Interviewer: What surface does this nanobody cover?

Designer: A patch of strands and adjoining loops on a DUF2325 domain-containing protein from Ruminococcus. Every structure and outcome here is a computed prediction, not a measurement.

Interviewer: The target sequence is MSVVIIGGNECMSRQYADVCMEHGCTAKVFPKETGPIEKKIGSPDLMILFTRTVSHKMVQGAVKAAKKNSIPIARVQSSSISALRALLGQKGMAQA

The starting binder is QVQLQESGGGSVQAGGSLKLSCAASGRVSLSNNAGWFRQAPGQDREFVATIFRDGLIFYADSVKGRFTISRDNAKNTGYLQMNSLKPEDTAVYYCAARISSRGPFSYSRYYWGQGTQVTVSS

Numbering is sequential along each chain, not by an antibody scheme. The first candidate carries p.Leu56Arg and p.Phe58Leu in CDR2, and p.Ser100Tyr in CDR3. Leu56 touches target Met1, Leu88, Gln90 and Lys91; Phe58 touches target Leu46, Ala74 and Leu87; Ser100 hydrogen-bonds to target Asp45. Should it bind worse?

Designer: No, it should bind better, and it becomes the running best. The pose shifts: Arg56 hydrogen-bonds to the target backbone at His23 and Leu88, Leu58 meets target Pro72 and Ala74, and Tyr100 keeps the Asp45 bond. Arginine's reach and hydrogen-bond donors may help, but no substitution is isolated.

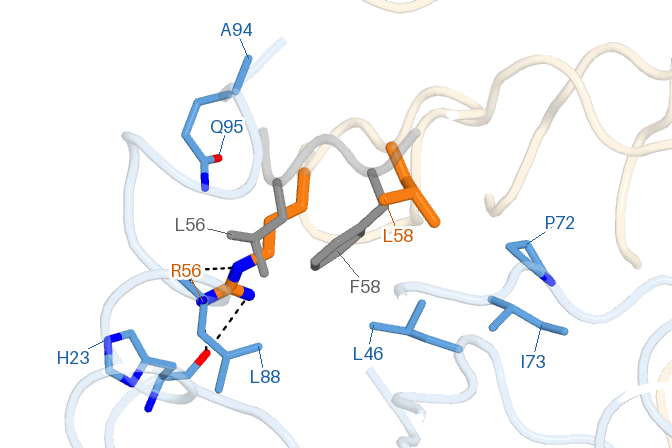
p.Leu56Arg and p.Phe58Leu (old gray, new orange) near target His23, Pro72 and Leu88 (blue). Each close-up shows one of several predicted models, with close polar atoms joined by dashes; the description keeps to bonds found in a majority of the models.

Interviewer: Binder Asn33, in CDR1, hydrogen-bonds to target Asp45, and binder Gly55 to target Ala96. Phe105, in CDR3, lies against target Ser2 to Val4, Thr26 to Lys28, and Pro44. What are p.Asn33Lys, p.Gly55Ala and p.Phe105Asp likely to do?

Designer: Greatly diminish predicted binding, with no reliable pose. Burying a charge in place of the ring could contribute.

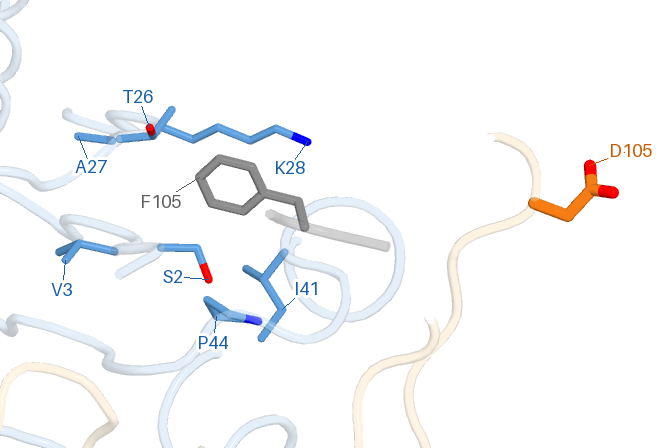
p.Phe105Asp overlaid on the earlier pose, near target Val3 and Pro44.

Interviewer: Do p.Arg56Trp and p.Phe105Leu, replacing the backbone-bonding arginine and that strand-covering ring, do anything?

Designer: Yes, they weaken predicted binding. In a shifted pose, Trp56 rests against target residues including Met1 and Leu87, while Leu105 finds no lasting contact. Lost hydrogen bonds and lost packing may both matter.

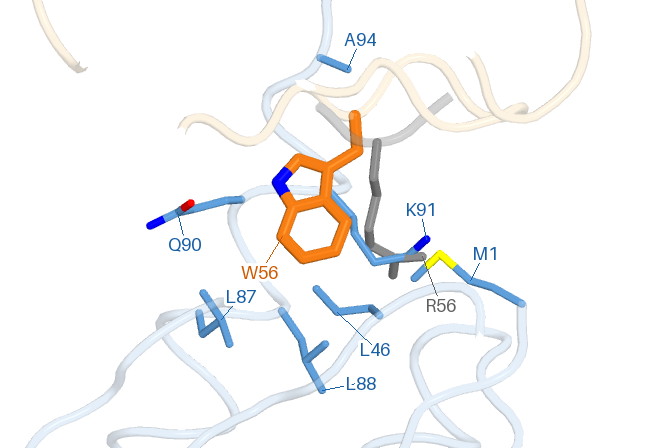
p.Arg56Trp near target Met1, Leu46 and Leu87.

Interviewer: In CDR3, Ser106 only grazes target Ser43. Does p.Ser106Ala improve recognition?

Designer: No, predicted recognition is unaffected, so serine stays. Alanine grazes the same residue, suggesting the hydroxyl adds little.

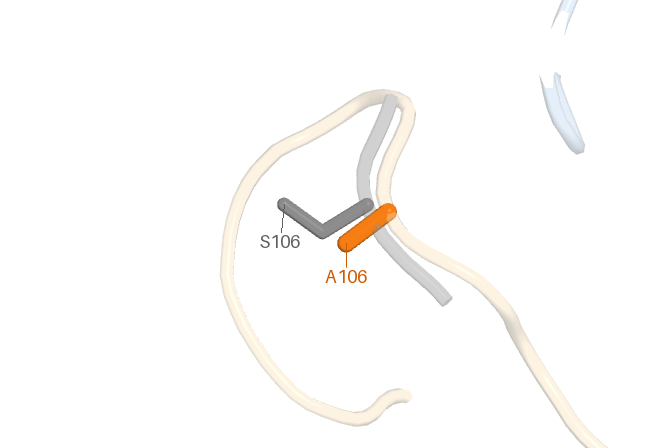
p.Ser106Ala, with no target residue close enough to draw.

Interviewer: Binder Ile51 touches target Ala96, binder Pro104 bonds through its backbone to target Ser2, and binder Ser108 brushes target Ser43. Do p.Ile51Val, p.Pro104Tyr and p.Ser108Lys weaken or strengthen the grip?

Designer: Neither, the modelled grip is essentially unchanged, and none is kept. Tyr104 retains the bond and reaches target Thr26, while Val51 and Lys108 merely skim the target. Small gains and losses may cancel.

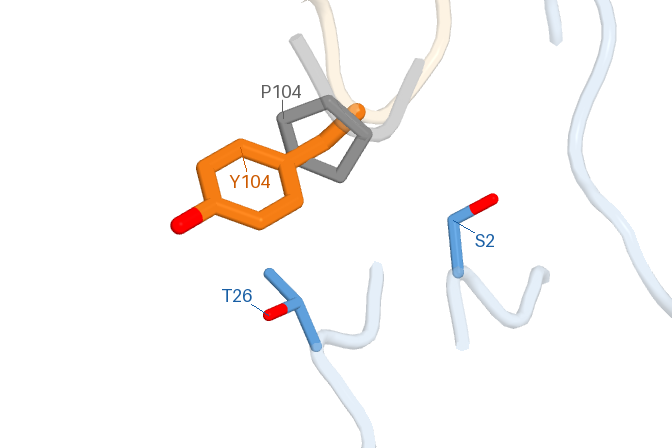
p.Pro104Tyr near target Ser2 and Thr26.

Interviewer: Next come p.Asn33His, p.Leu58Ile and p.Tyr110Thr. The old residues contact target Asp45, Pro72 with Ala74, and Ser70, respectively. Should this candidate bind worse than the running best?

Designer: Yes, far worse, by prediction. The pose moves, His33 touches target Asp45 without hydrogen-bonding, Ile58 meets target Leu46, and Thr110 loses contact, perhaps being too short. The blame cannot be divided.

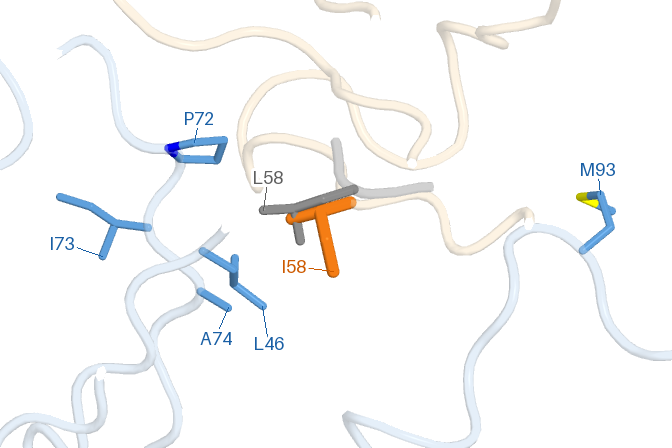
p.Leu58Ile near target Leu46, Pro72 and Ala74.

Interviewer: In CDR2, Phe52 touches target Met1, Asp45, Leu46 and Pro72. What is p.Phe52Pro likely to do, with p.Ile51Val beside target Ala96 and p.Phe105Tyr over the strands?

Designer: Sharply diminish predicted binding, leaving no trustworthy pose. Proline may distort CDR2, or tyrosine's hydroxyl may fit poorly.

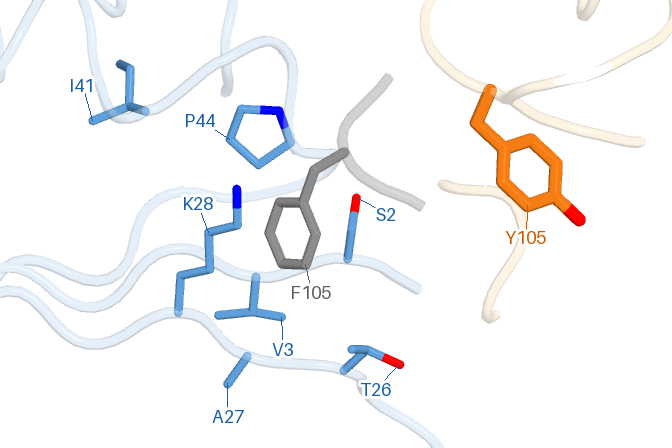
p.Phe105Tyr overlaid on the earlier pose, near target Val3 and Lys28.

Interviewer: Does p.Ile51Phe alone, at CDR2's contact with target Ala96, do anything?

Designer: Not really, it is computed to be neutral and is not kept. The contact disappears, so it seems dispensable.

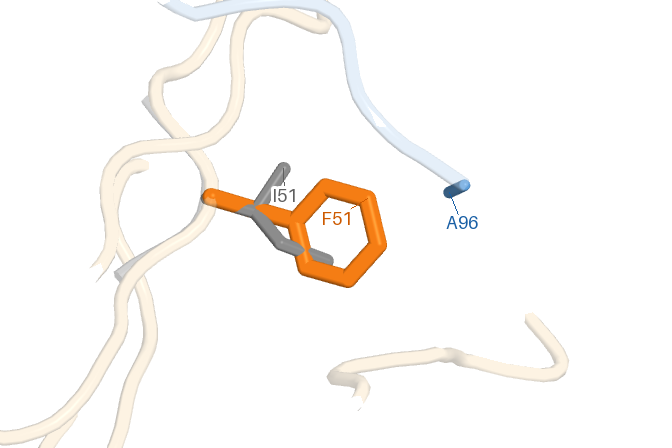
p.Ile51Phe near target Ala96.

Interviewer: Ile99 and Arg109, in CDR3, have no stable contact with the target. Do p.Ile99Glu and p.Arg109Lys improve recognition?

Designer: Yes, predicted recognition improves, and both join the running best. Neither new residue engages the target, and binder Tyr100 loses its hold on target Asp45, so the contacts don't explain the gain.

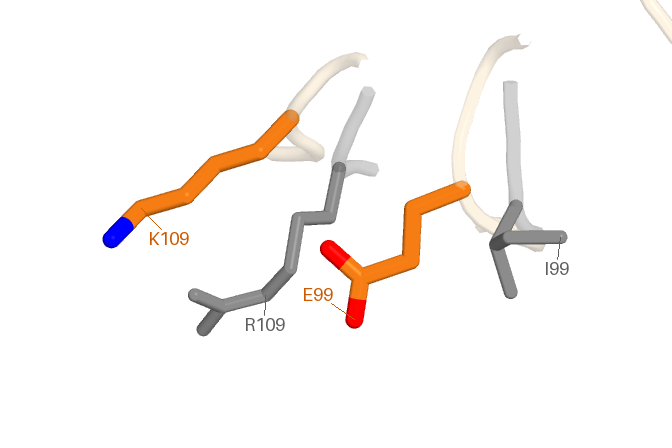
p.Ile99Glu and p.Arg109Lys, with no target residue nearby.

Interviewer: In CDR3, Arg98 forms a salt bridge with target Asp45 and bonds to the backbone of target Ser43. Does p.Arg98Tyr, with p.Phe105Leu at the strands and p.Tyr110Ser at target Ser70, weaken or strengthen the grip?

Designer: It greatly weakens the modelled grip, and the pose becomes uncertain. Removing a salt bridge and two aromatic contacts together is probably too much.

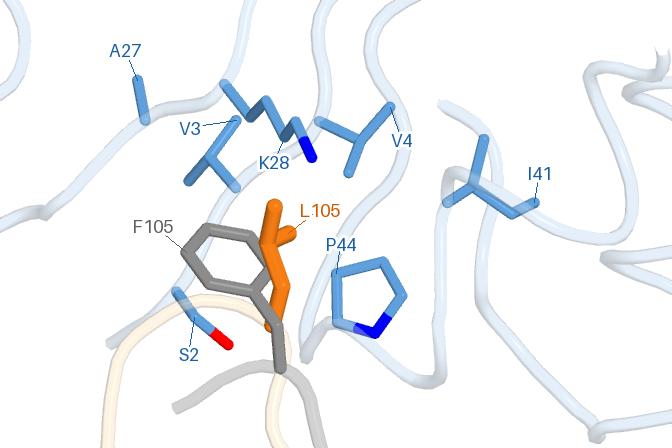
p.Phe105Leu near target Val3, Val4 and Pro44.

Interviewer: Binder Thr50 touches target Pro72, and binder Tyr107 grazes target Ser43 and Asn69. Should p.Thr50Ile and p.Tyr107Glu, with p.Arg98Pro at that salt bridge, bind worse?

Designer: Yes, worse binding is expected. Ile50 keeps its contact and Glu107 stays peripheral, but Pro98 disengages. The lost charge pairing is a plausible cause, though not isolated.

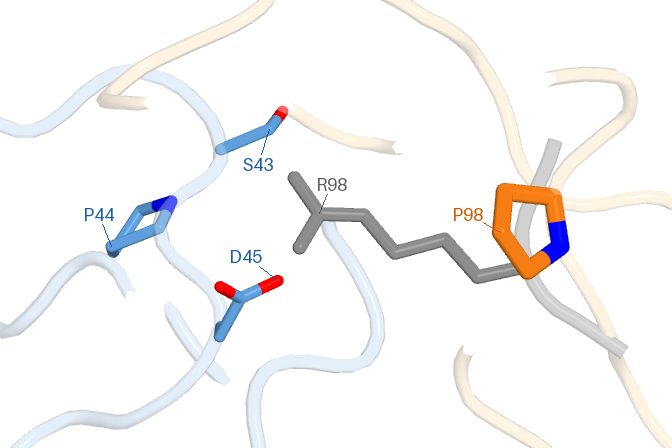
p.Arg98Pro near target Ser43, Pro44 and Asp45.

Interviewer: Binder Leu58 now touches target Ala74 and Met93, and binder Tyr110 rests on target Ser70. What are p.Leu58Ile and p.Tyr110Met likely to do?

Designer: Diminish predicted binding severely, with no credible pose. Both replacements are hydrophobic, so shape may matter here.

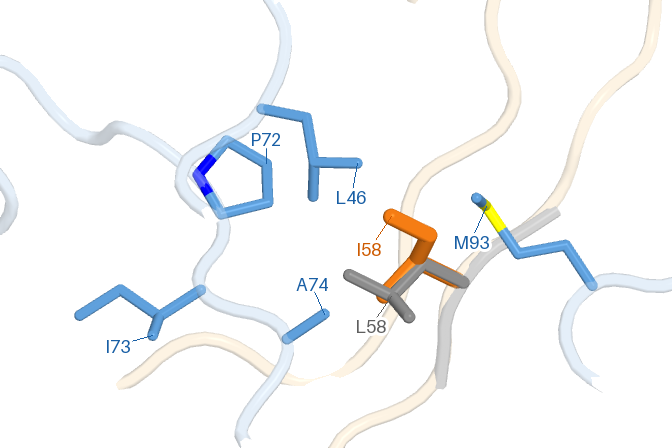
p.Leu58Ile overlaid on the earlier pose, near target Ala74 and Met93.

Interviewer: Binder Asp54 and Gly55 bond through their backbones to target Gln95 and Ala96, and binder Ser106 brushes target Ser43. Do p.Asp54Glu, p.Gly55Ser and p.Ser106Arg do anything?

Designer: Yes, they greatly weaken predicted binding. Glu54 meets target Met1 and Arg106 stays marginal, but both bonds vanish, as does one between binder Ile57 and target Ala94. Glycine may permit a turn that pairs CDR2 with the target's tail.

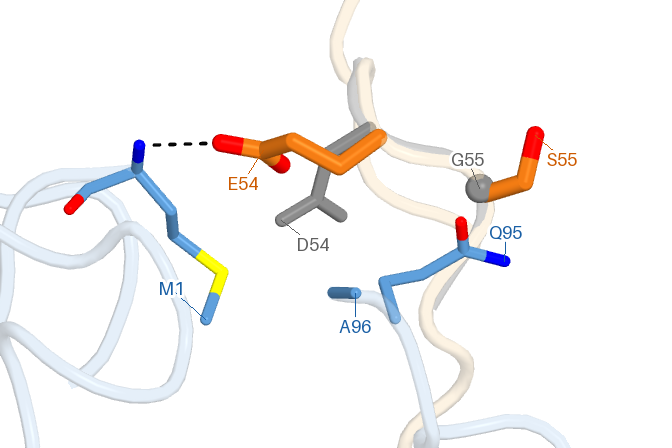
p.Asp54Glu and p.Gly55Ser near target Met1, Gln95 and Ala96.

Interviewer: Binder Arg56 bonds to target His23 and Leu88 and touches Met1 and Met93, while binder Lys109 has no firm contact. Does reverting both, p.Arg56Leu and p.Lys109Arg, improve recognition?

Designer: No, predicted recognition is far worse. The pose shifts, Leu56 touches only target Gln90, and contacts with target Gln95 and Ala96 are lost. Leucine's side chain cannot hydrogen-bond, which may explain it, though the other substitution could contribute.

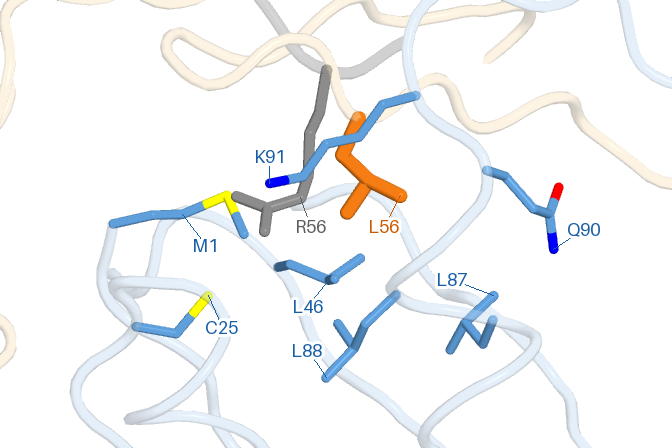
p.Arg56Leu near target Met1, Leu88 and Gln90.

Interviewer: Does p.Phe105Met alone, replacing the ring on the target's strands, weaken or strengthen the grip?

Designer: It weakens the modelled grip. Methionine never settles on the target, and binder Pro104 loses its bond to target Ser2. A flexible hydrophobic chain apparently cannot replace a broad, rigid ring.

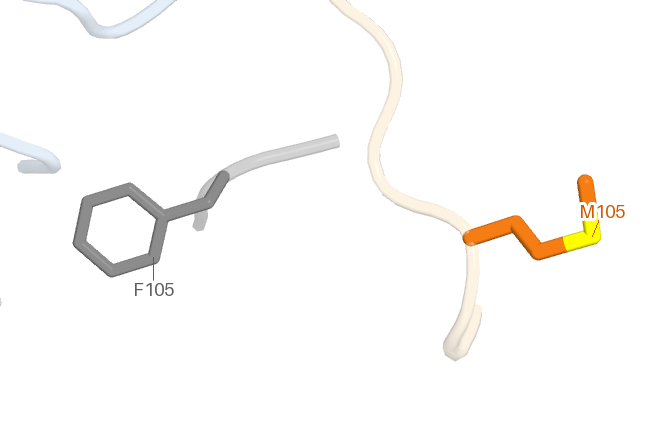
p.Phe105Met, with the old binder overlaid on the new pose and no target residue nearby.

Interviewer: Should p.Leu58Pro, at the contact with target Ala74 and Met93, plus p.Phe105Asn at the strands, bind worse?

Designer: Yes, it is predicted to be far worse, without a dependable pose. Both hydrophobic contacts probably suffer.

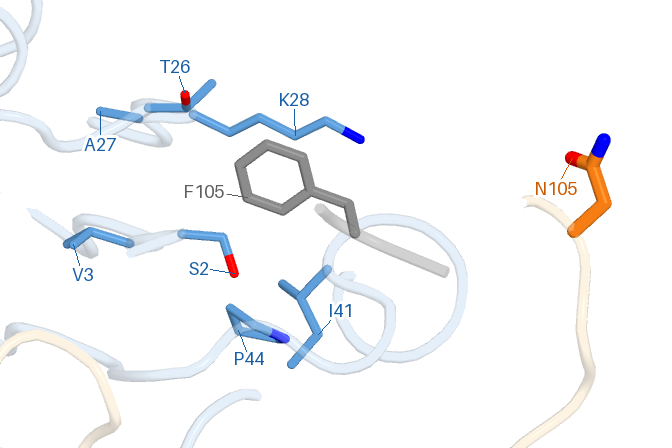
p.Phe105Asn overlaid on the earlier pose, near target Val3 and Ala27.

Interviewer: What are p.Phe52Ile, p.Gly55Pro and p.Leu58Arg likely to do? The old residues' contacts include target Pro72, Ala96 and Met93, respectively.

Designer: Greatly diminish expected binding, with the pose unresolved. Proline may disrupt the turn, and arginine would bring charge to a hydrophobic patch.

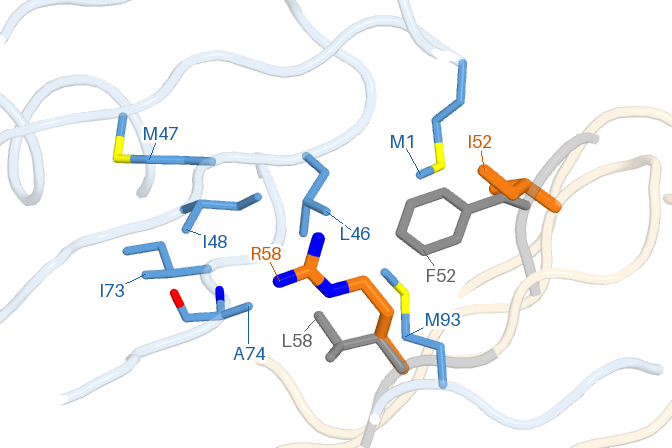
p.Leu58Arg and p.Phe52Ile overlaid on the earlier pose, near target Met1, Leu46 and Met93.

Interviewer: Does p.Leu58Ile, again facing target Ala74 and Met93, improve recognition alongside p.Ser108Tyr, where serine skims target Ser43?

Designer: No, predicted recognition worsens greatly, and no convincing pose emerges. Every candidate with Ile58 fares badly, hinting that branching near the backbone fits poorly, but it never appears alone.

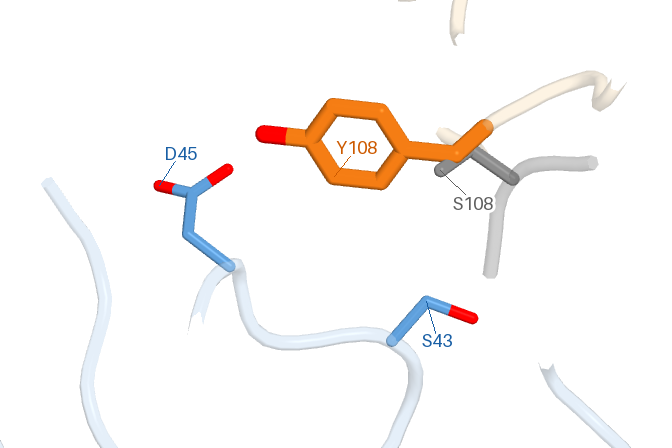
p.Ser108Tyr overlaid on the earlier pose, near target Ser43 and Asp45.

Interviewer: Ala34, in CDR1, makes no lasting target contact. Does p.Ala34Val do anything at all?

Designer: Yes, it strengthens predicted binding and is kept. Valine stays off the target too, but binder Arg53 gains a salt bridge to target Asp45 as binder Asn33 loses its bond there, and binder Asp54 reaches target Met1. The extra bulk may reposition nearby loops.

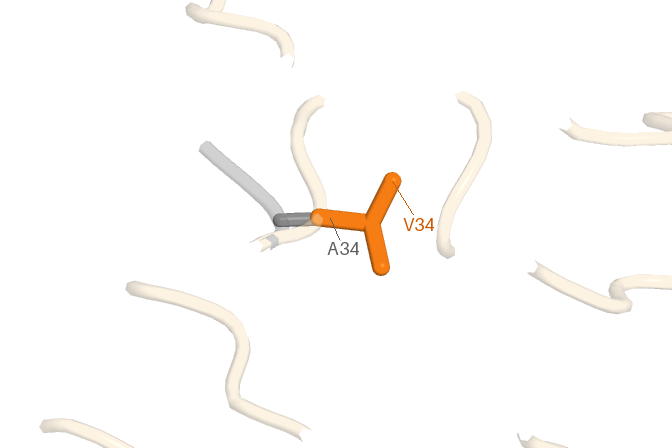
p.Ala34Val, with no target residue close enough to draw.

Interviewer: Which design is best overall?

Designer: The one combining p.Ala34Val, p.Leu56Arg, p.Phe58Leu, p.Ile99Glu, p.Ser100Tyr and p.Arg109Lys, predicted to bind far better than the start, with a confidently modelled interface. Its sequence is QVQLQESGGGSVQAGGSLKLSCAASGRVSLSNNVGWFRQAPGQDREFVATIFRDGRILYADSVKGRFTISRDNAKNTGYLQMNSLKPEDTAVYYCAAREYSRGPFSYSKYYWGQGTQVTVSS

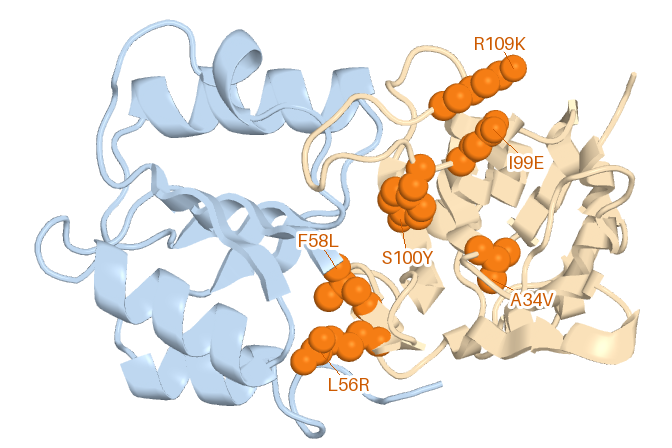
The final complex, with the target pale blue, the binder pale orange and substituted side chains as orange spheres.

Interviewer: What does this target want from a binder?

Designer: In CDR3, the predictions favor phenylalanine at 105 over the target's strands, arginine at 98 against target Asp45, and tyrosine at 110 on target Ser70. In CDR2, they favor phenylalanine at 52 and leucine at 58 for packing, glycine at 55 beside the target's tail, and arginine at 56 to reach its backbone. Of these, only Phe105 is tested alone; the rest are inferred from combined substitutions.

Away from the interface, they favor binder Val34 and the Glu99 and Lys109 pair, while positions 51 and 106 tolerate some change. They argue against losing the ring at 105, isoleucine at 58, and proline at 52, 55, 58 or 98.